A nanobody against a phospholipid transport protein

The surface this nanobody covers is a patch of helices, rich in small and hydrophobic side chains and bordered by loops that carry an exposed phenylalanine and several charges. It belongs to the phospholipid transport system transporter-binding protein of Gammaproteobacteria.

Target sequence: MTSSSTELHKMGDTLALAGELTFLSVPRLWRDNKRLFRDAASPATGISVDLAKVVRADSAGLALMLEWRRQANHRNITLRFQNIPEQMLSLANLAEVDFLFDDHAVKNLT

Starting nanobody (VHH) sequence: QWQLVESGGGLVQAGGSLRLSCTASGFTISRYLMGWYRQTAGNEREWVAFIFFEDLTIYADSVKGRFTISRDNAKNTVYLQMNSLKPEDTAVYYCAAAPGLPSINGPRTVYWGQGTPVTVSS

Residues are numbered sequentially along each chain, not by an antibody scheme. At the start, the binder's CDR2 lies across target Phe23, Trp30, Ala60, Ala63, Leu66 and Glu67. CDR1 meets target Ser59 and Ala63, CDR3 reaches from target Phe23 to Leu94, and the framework covers target Ala95 and Val97. All structures and effects of substitutions are computed predictions, not measurements.

Trial 1. Binder Tyr59, in CDR2, only grazes target Arg70. The binder is modified through Tyr59→Trp, and its predicted affinity falls sharply. The variant cannot be placed reliably on the target. The larger ring may be hard to accommodate, but the slight original contact does not explain so large a loss.

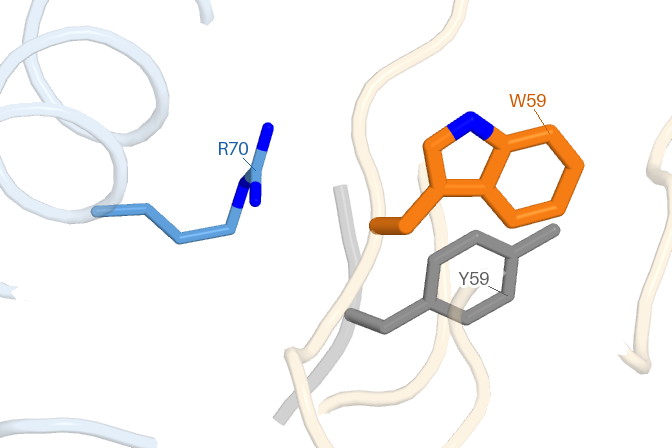
Tyr59→Trp is shown with the old side chain in gray, the new one in orange and target Arg70 in blue. Throughout, dashed lines are the polar contacts of just the one model drawn; the discussion ignores those that don't recur across predictions.

Trial 2. Binder Ile58, in CDR2, rests against Ala63, Leu66 and Glu67 on a target helix. Against the running best, Ile58→Asn is predicted to make a poorer binder. No dependable complex emerges. A polar amide is probably ill suited to a site built largely from hydrocarbon.

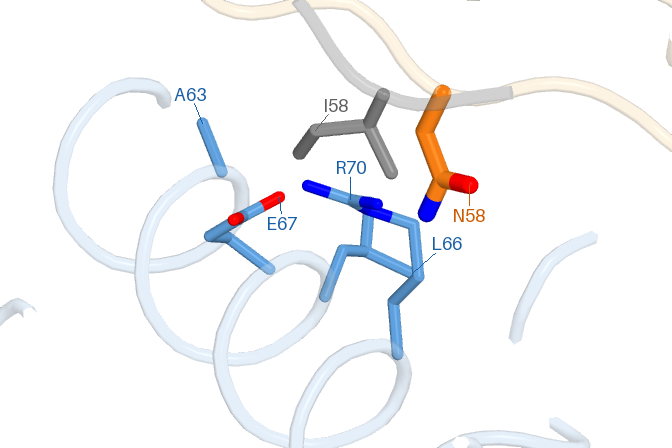
Ile58→Asn is shown beside target Ala63, Leu66, Glu67 and Arg70.

Trial 3. Ile58→Leu places an isomer at the same binder position, over target Ala63, Leu66 and Glu67. Predicted affinity worsens. The binding geometry is again uncertain. Since leucine is comparably hydrophobic, the site appears to select for the β-branched shape of isoleucine.

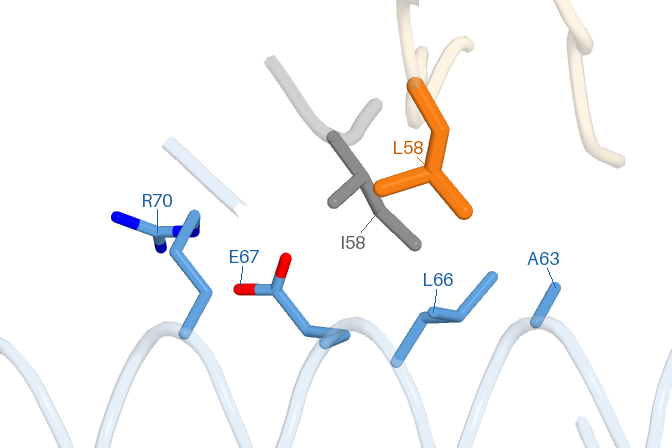
Ile58→Leu is shown beside target Ala63, Leu66, Glu67 and Arg70.

Trial 4. Binder Leu101, in CDR3, leans on target Phe23. With Leu101→Tyr, computed affinity rises greatly, and the variant becomes the running best. The tyrosine lies against target Thr22, Arg56 and Asp58, and its backbone forms a hydrogen bond to Asp58. Elsewhere, binder Arg45 gains a salt bridge with target Glu96, and binder Phe52 reaches target Val26. A flat ring with a polar tip plausibly suits these polar loops better than leucine does.

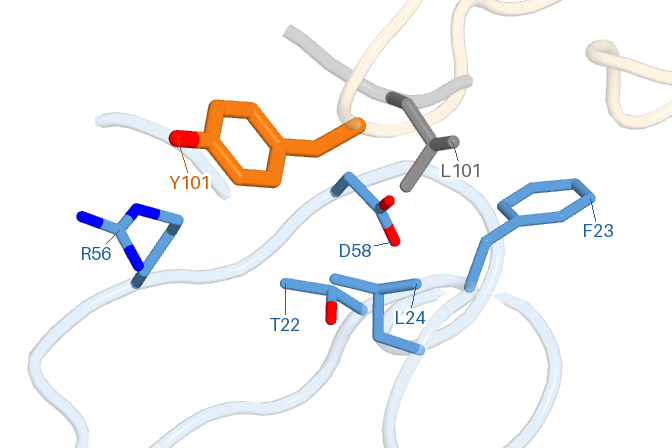
Leu101→Tyr is shown among target Thr22, Phe23, Leu24, Arg56 and Asp58.

Trial 5. Binder Gly100, in CDR3, makes only glancing contact with target Phe23, Asp58 and Ser59. Against the running best, Gly100→Pro is predicted to give a much poorer binder. Proline meets Phe23, but the main-chain hydrogen bond between binder Pro99 and target Ser59 disappears. Binder Tyr101 also leaves target Thr22, and binder Trp112 leaves target Ala95. The ring probably denies the loop a conformation that glycine allows.

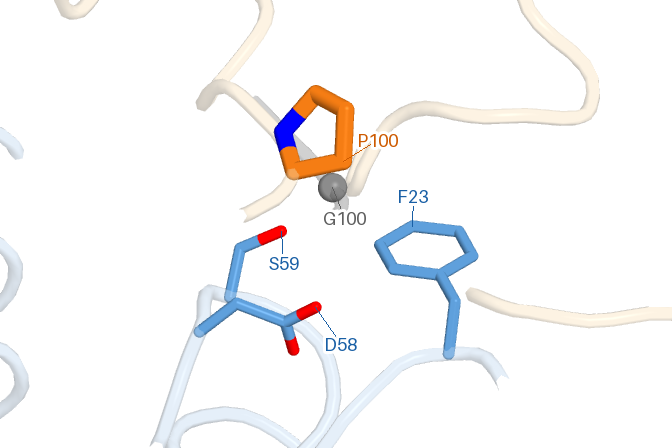
Gly100→Pro is shown with target Phe23, Asp58 and Ser59.

Trial 6. Phe52→Leu replaces a binder CDR2 ring that touches target Phe23, Val26, Trp30, Ala60 and Ala63. Modelled affinity improves, and the substitution is carried forward. Leucine retains Phe23 and both alanines. Binder Arg31 gains contact with target Phe23 and binder Trp47 with target Leu109, while binder Leu56 trades target Pro27 for Glu67. The smaller side chain may let the surrounding interface settle more comfortably.

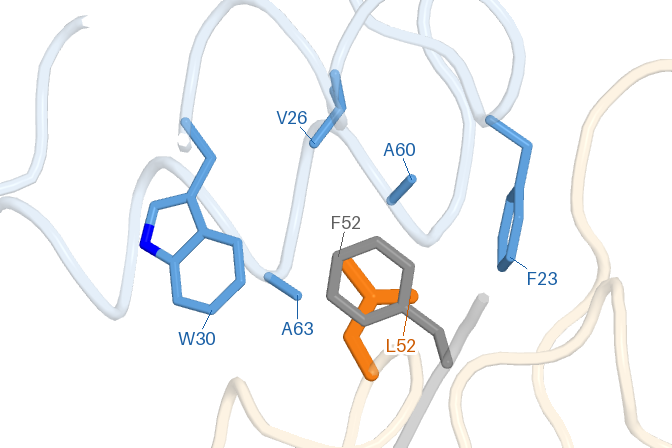
Phe52→Leu is shown among target Phe23, Val26, Trp30, Ala60 and Ala63.

Trial 7. Binder Val110, in CDR3, sits against target Leu94 and Ala95. The binder is altered through Val110→Trp, and its predicted affinity drops steeply. Tryptophan keeps both contacts and adds a hydrogen bond to the backbone of target Leu91. However, binder Arg31, Arg45 and Trp47 lose packing against target Phe23, Glu96 and Leu109 respectively, and binder Glu44 approaches the like charge of Glu96. The added bulk seems to gain a local bond at the expense of the wider fit.

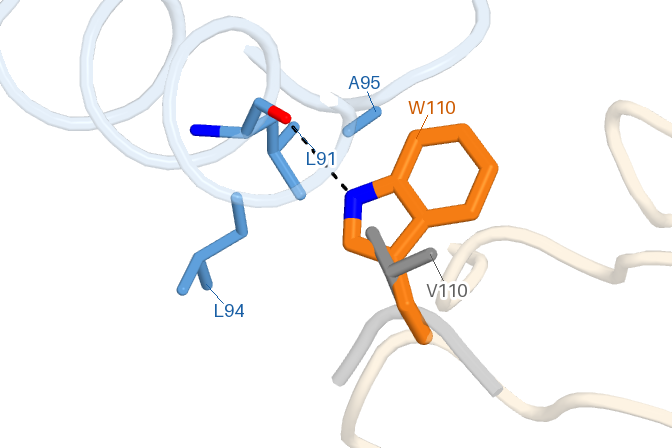
Val110→Trp is shown beside target Leu91, Leu94 and Ala95.

Trial 8. Gly100→Leu adds a side chain where the binder skims target Phe23, Asp58 and Ser59. The variant is expected to bind far more weakly than the running best. Leucine contacts target Phe23, Ser59 and Ala60, but binder Leu52 loses target Phe23 and Ala63, and binder Trp47 loses target Leu109. Taken with the proline result, this suggests that the position needs glycine's small size or backbone freedom.

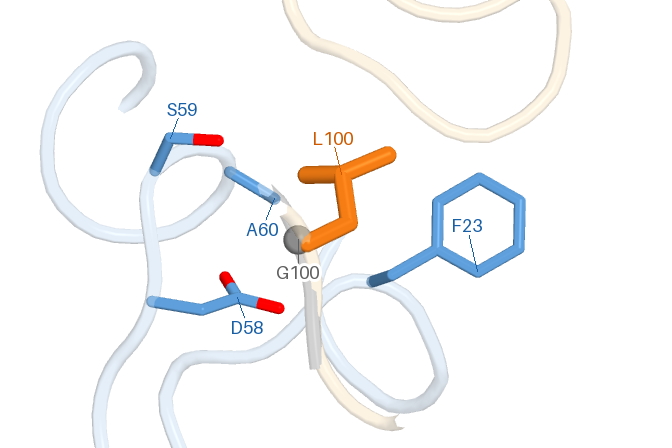
Gly100→Leu is shown with target Phe23, Asp58, Ser59 and Ala60.

Trial 9. Tyr101→Pro replaces the binder residue that covers target Thr22, Arg56 and Asp58 and bonds to Asp58 through its backbone. Predicted affinity worsens greatly. No trustworthy arrangement of the chains is found. Proline lacks both the aromatic ring and a backbone NH, so it would probably forfeit packing and hydrogen bond together.

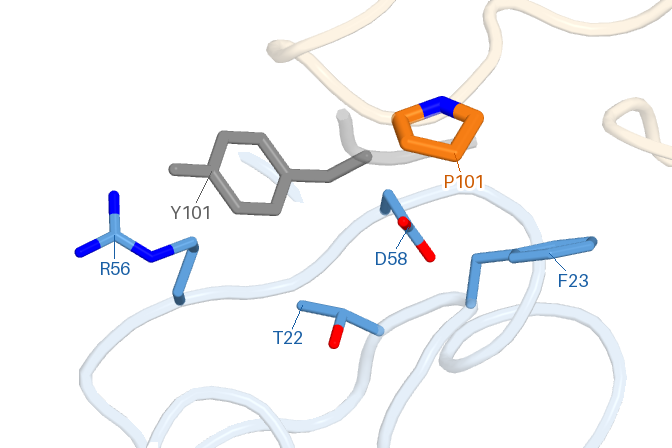
Tyr101→Pro is shown among target Thr22, Phe23, Arg56 and Asp58.

Trial 10. Binder Leu33, in CDR1, covers target Ser59 and Ala63. With Leu33→Thr, computed affinity falls a long way. Threonine touches Ser59 and forms a hydrogen bond to it, but no longer reaches Ala63. The binder shifts, and its Arg31, Trp47 and Phe50 lose target Phe23, Leu109 and Val97 respectively. Leucine's hydrophobic reach may help set the orientation of the whole nanobody.

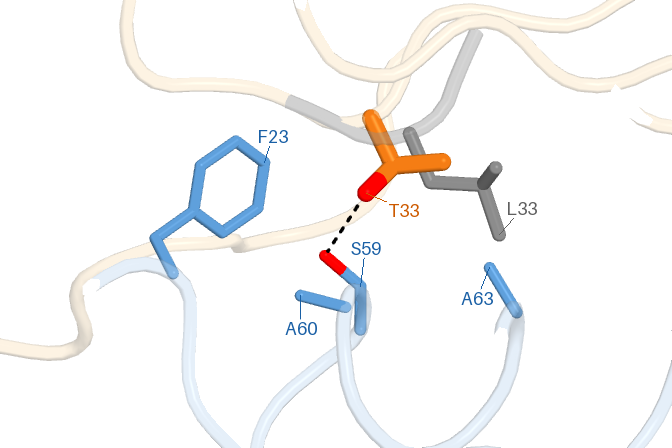
Leu33→Thr is shown with target Phe23, Ser59, Ala60 and Ala63.

Trial 11. Binder Tyr32, in CDR1, brushes target Phe23 and Ser59. Against the running best, Tyr32→Trp is predicted to leave a poorer binder. Tryptophan has only marginal contact with Phe23, and the contacts offer no clear reason for the decline.

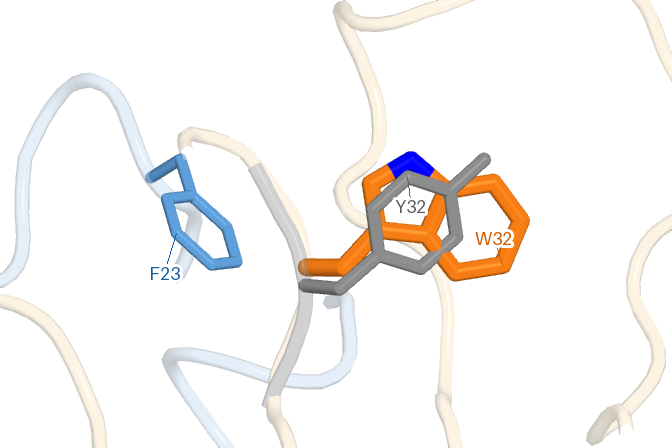
Tyr32→Trp is shown near target Phe23.

Trial 12. Thr57→Lys introduces a positive charge at a binder CDR2 position that scarcely meets target Glu67. Predicted affinity is about the same, and the running best keeps threonine. Lysine also makes little contact with Glu67, which suggests that the opposite charges do not pair usefully.

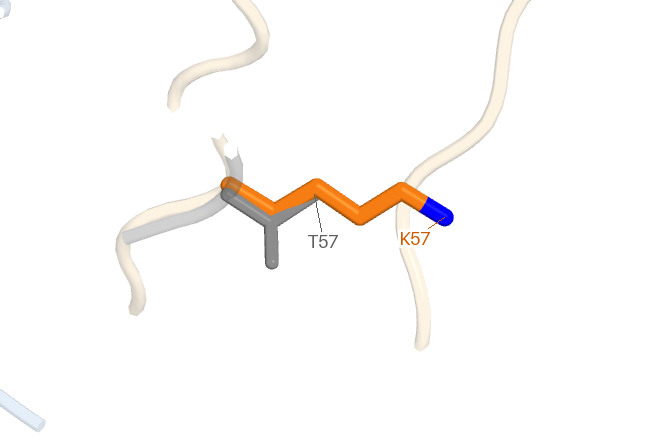
Thr57→Lys is shown with no target residue close enough to be drawn.

Trial 13. Tyr32→Leu removes the binder ring that lightly touches target Phe23 and Ser59, and modelled affinity falls sharply. Leucine merely grazes Phe23, so the contacts again leave the result unexplained. Tyrosine may support the binder's own loops in a way that tryptophan partly imitates and leucine does not.

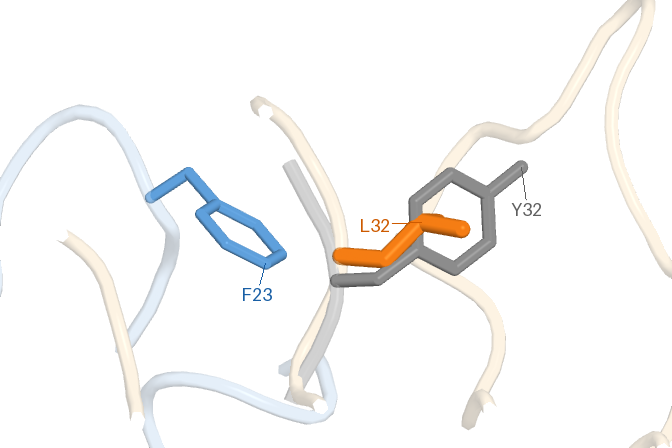
Tyr32→Leu is shown near target Phe23.

Trial 14. In the running best, binder Tyr59 uses its backbone to hydrogen-bond with target Thr110. Tyr59→Phe is predicted to leave binding essentially unchanged, and it is not carried forward. Phenylalanine has no persistent target contact, so both the hydroxyl and the bonding to Thr110 appear dispensable. Ring size may matter more, although tryptophan was tried in an earlier design.

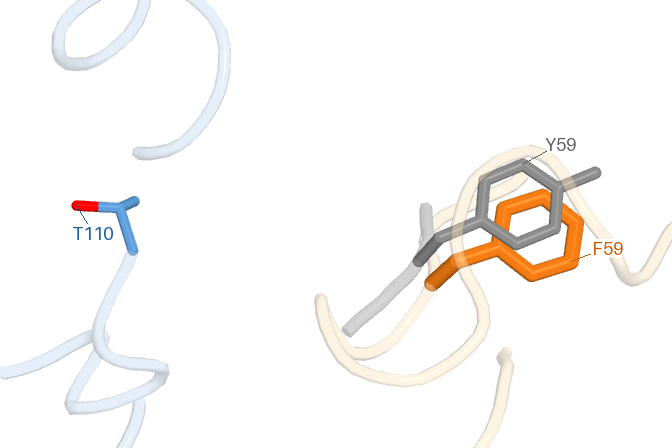
Tyr59→Phe is shown beside target Thr110.

Trial 15. Leu56→Asp changes a binder CDR2 residue that lies against target Trp30 and Glu67. Computed affinity is roughly maintained, and leucine stays. Aspartate gives up Glu67 but still touches Trp30 and forms a hydrogen bond to it. Binder Leu52 and Ile58 also reach Trp30, and binder Trp47 meets target Leu66. These gains may offset the lost hydrophobic surface.

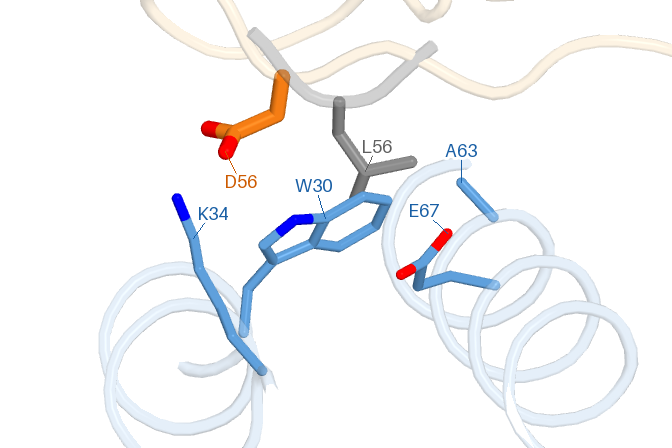
Leu56→Asp is shown among target Trp30, Lys34, Ala63 and Glu67.

Trial 16. Binder Pro99, in CDR3, rests on target Leu91 while its backbone bonds to target Ser59. The binder is modified through Pro99→Thr, and its predicted affinity falls greatly. The bonding to Ser59 survives, but the Leu91 contact does not. Binder Tyr101 replaces Pro102 against target Leu24, binder Thr109 reaches target Leu94, and binder Arg31 loses target Phe23. Proline probably both shapes the loop and supplies nonpolar packing.

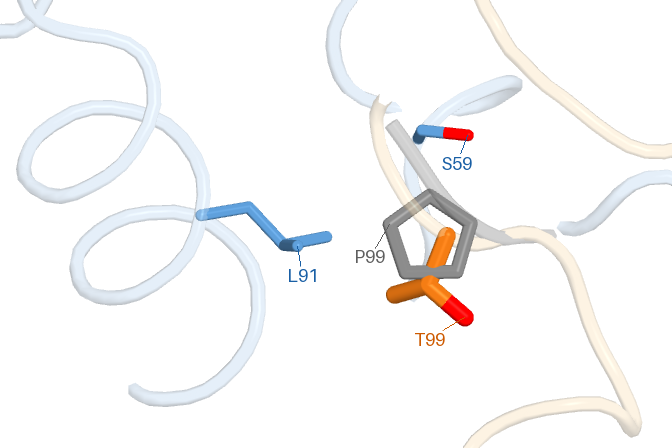
Pro99→Thr is shown with target Ser59 and Leu91.

The best design of the series carries Leu101→Tyr and Phe52→Leu, and it is predicted to bind far better than the starting nanobody.

Final sequence: QWQLVESGGGLVQAGGSLRLSCTASGFTISRYLMGWYRQTAGNEREWVAFILFEDLTIYADSVKGRFTISRDNAKNTVYLQMNSLKPEDTAVYYCAAAPGYPSINGPRTVYWGQGTPVTVSS

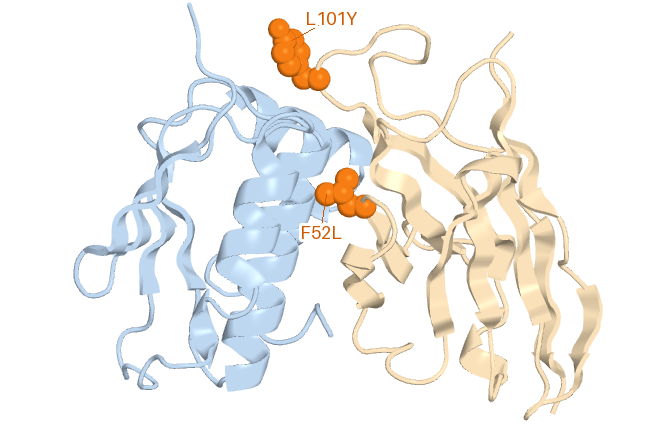
The whole final complex is shown with the target in pale blue, the binder in pale orange and the side chains that differ from the start as orange spheres.

The predictions favor moderately sized aliphatic side chains over the target helix that bears Ser59, Ala60 and Ala63: leucine at binder positions 33 and 52, and isoleucine at 58. In CDR3 they favor Pro99 against target Ser59 and Leu91, an unencumbered Gly100, Tyr101 against the polar loops, and a compact Val110 over target Leu94 and Ala95. The modelled interface also draws on binder Tyr37, Trp47, Phe50 and Phe53 and on the salt bridge from binder Arg45 to target Glu96, although none of these is varied here.

Binder positions 56 and 57 tolerate the charged residues tried, position 59 accepts tyrosine or phenylalanine, and position 32 prefers tyrosine despite its slight contact. The predictions disfavor tryptophan at 32, 59 and 110, small polar residues at 33, 58 and 99, leucine at 32, 58 and 100, and proline at 100 and 101. They also weigh against adding a local contact or hydrogen bond where it disturbs the packing of the rest of the interface.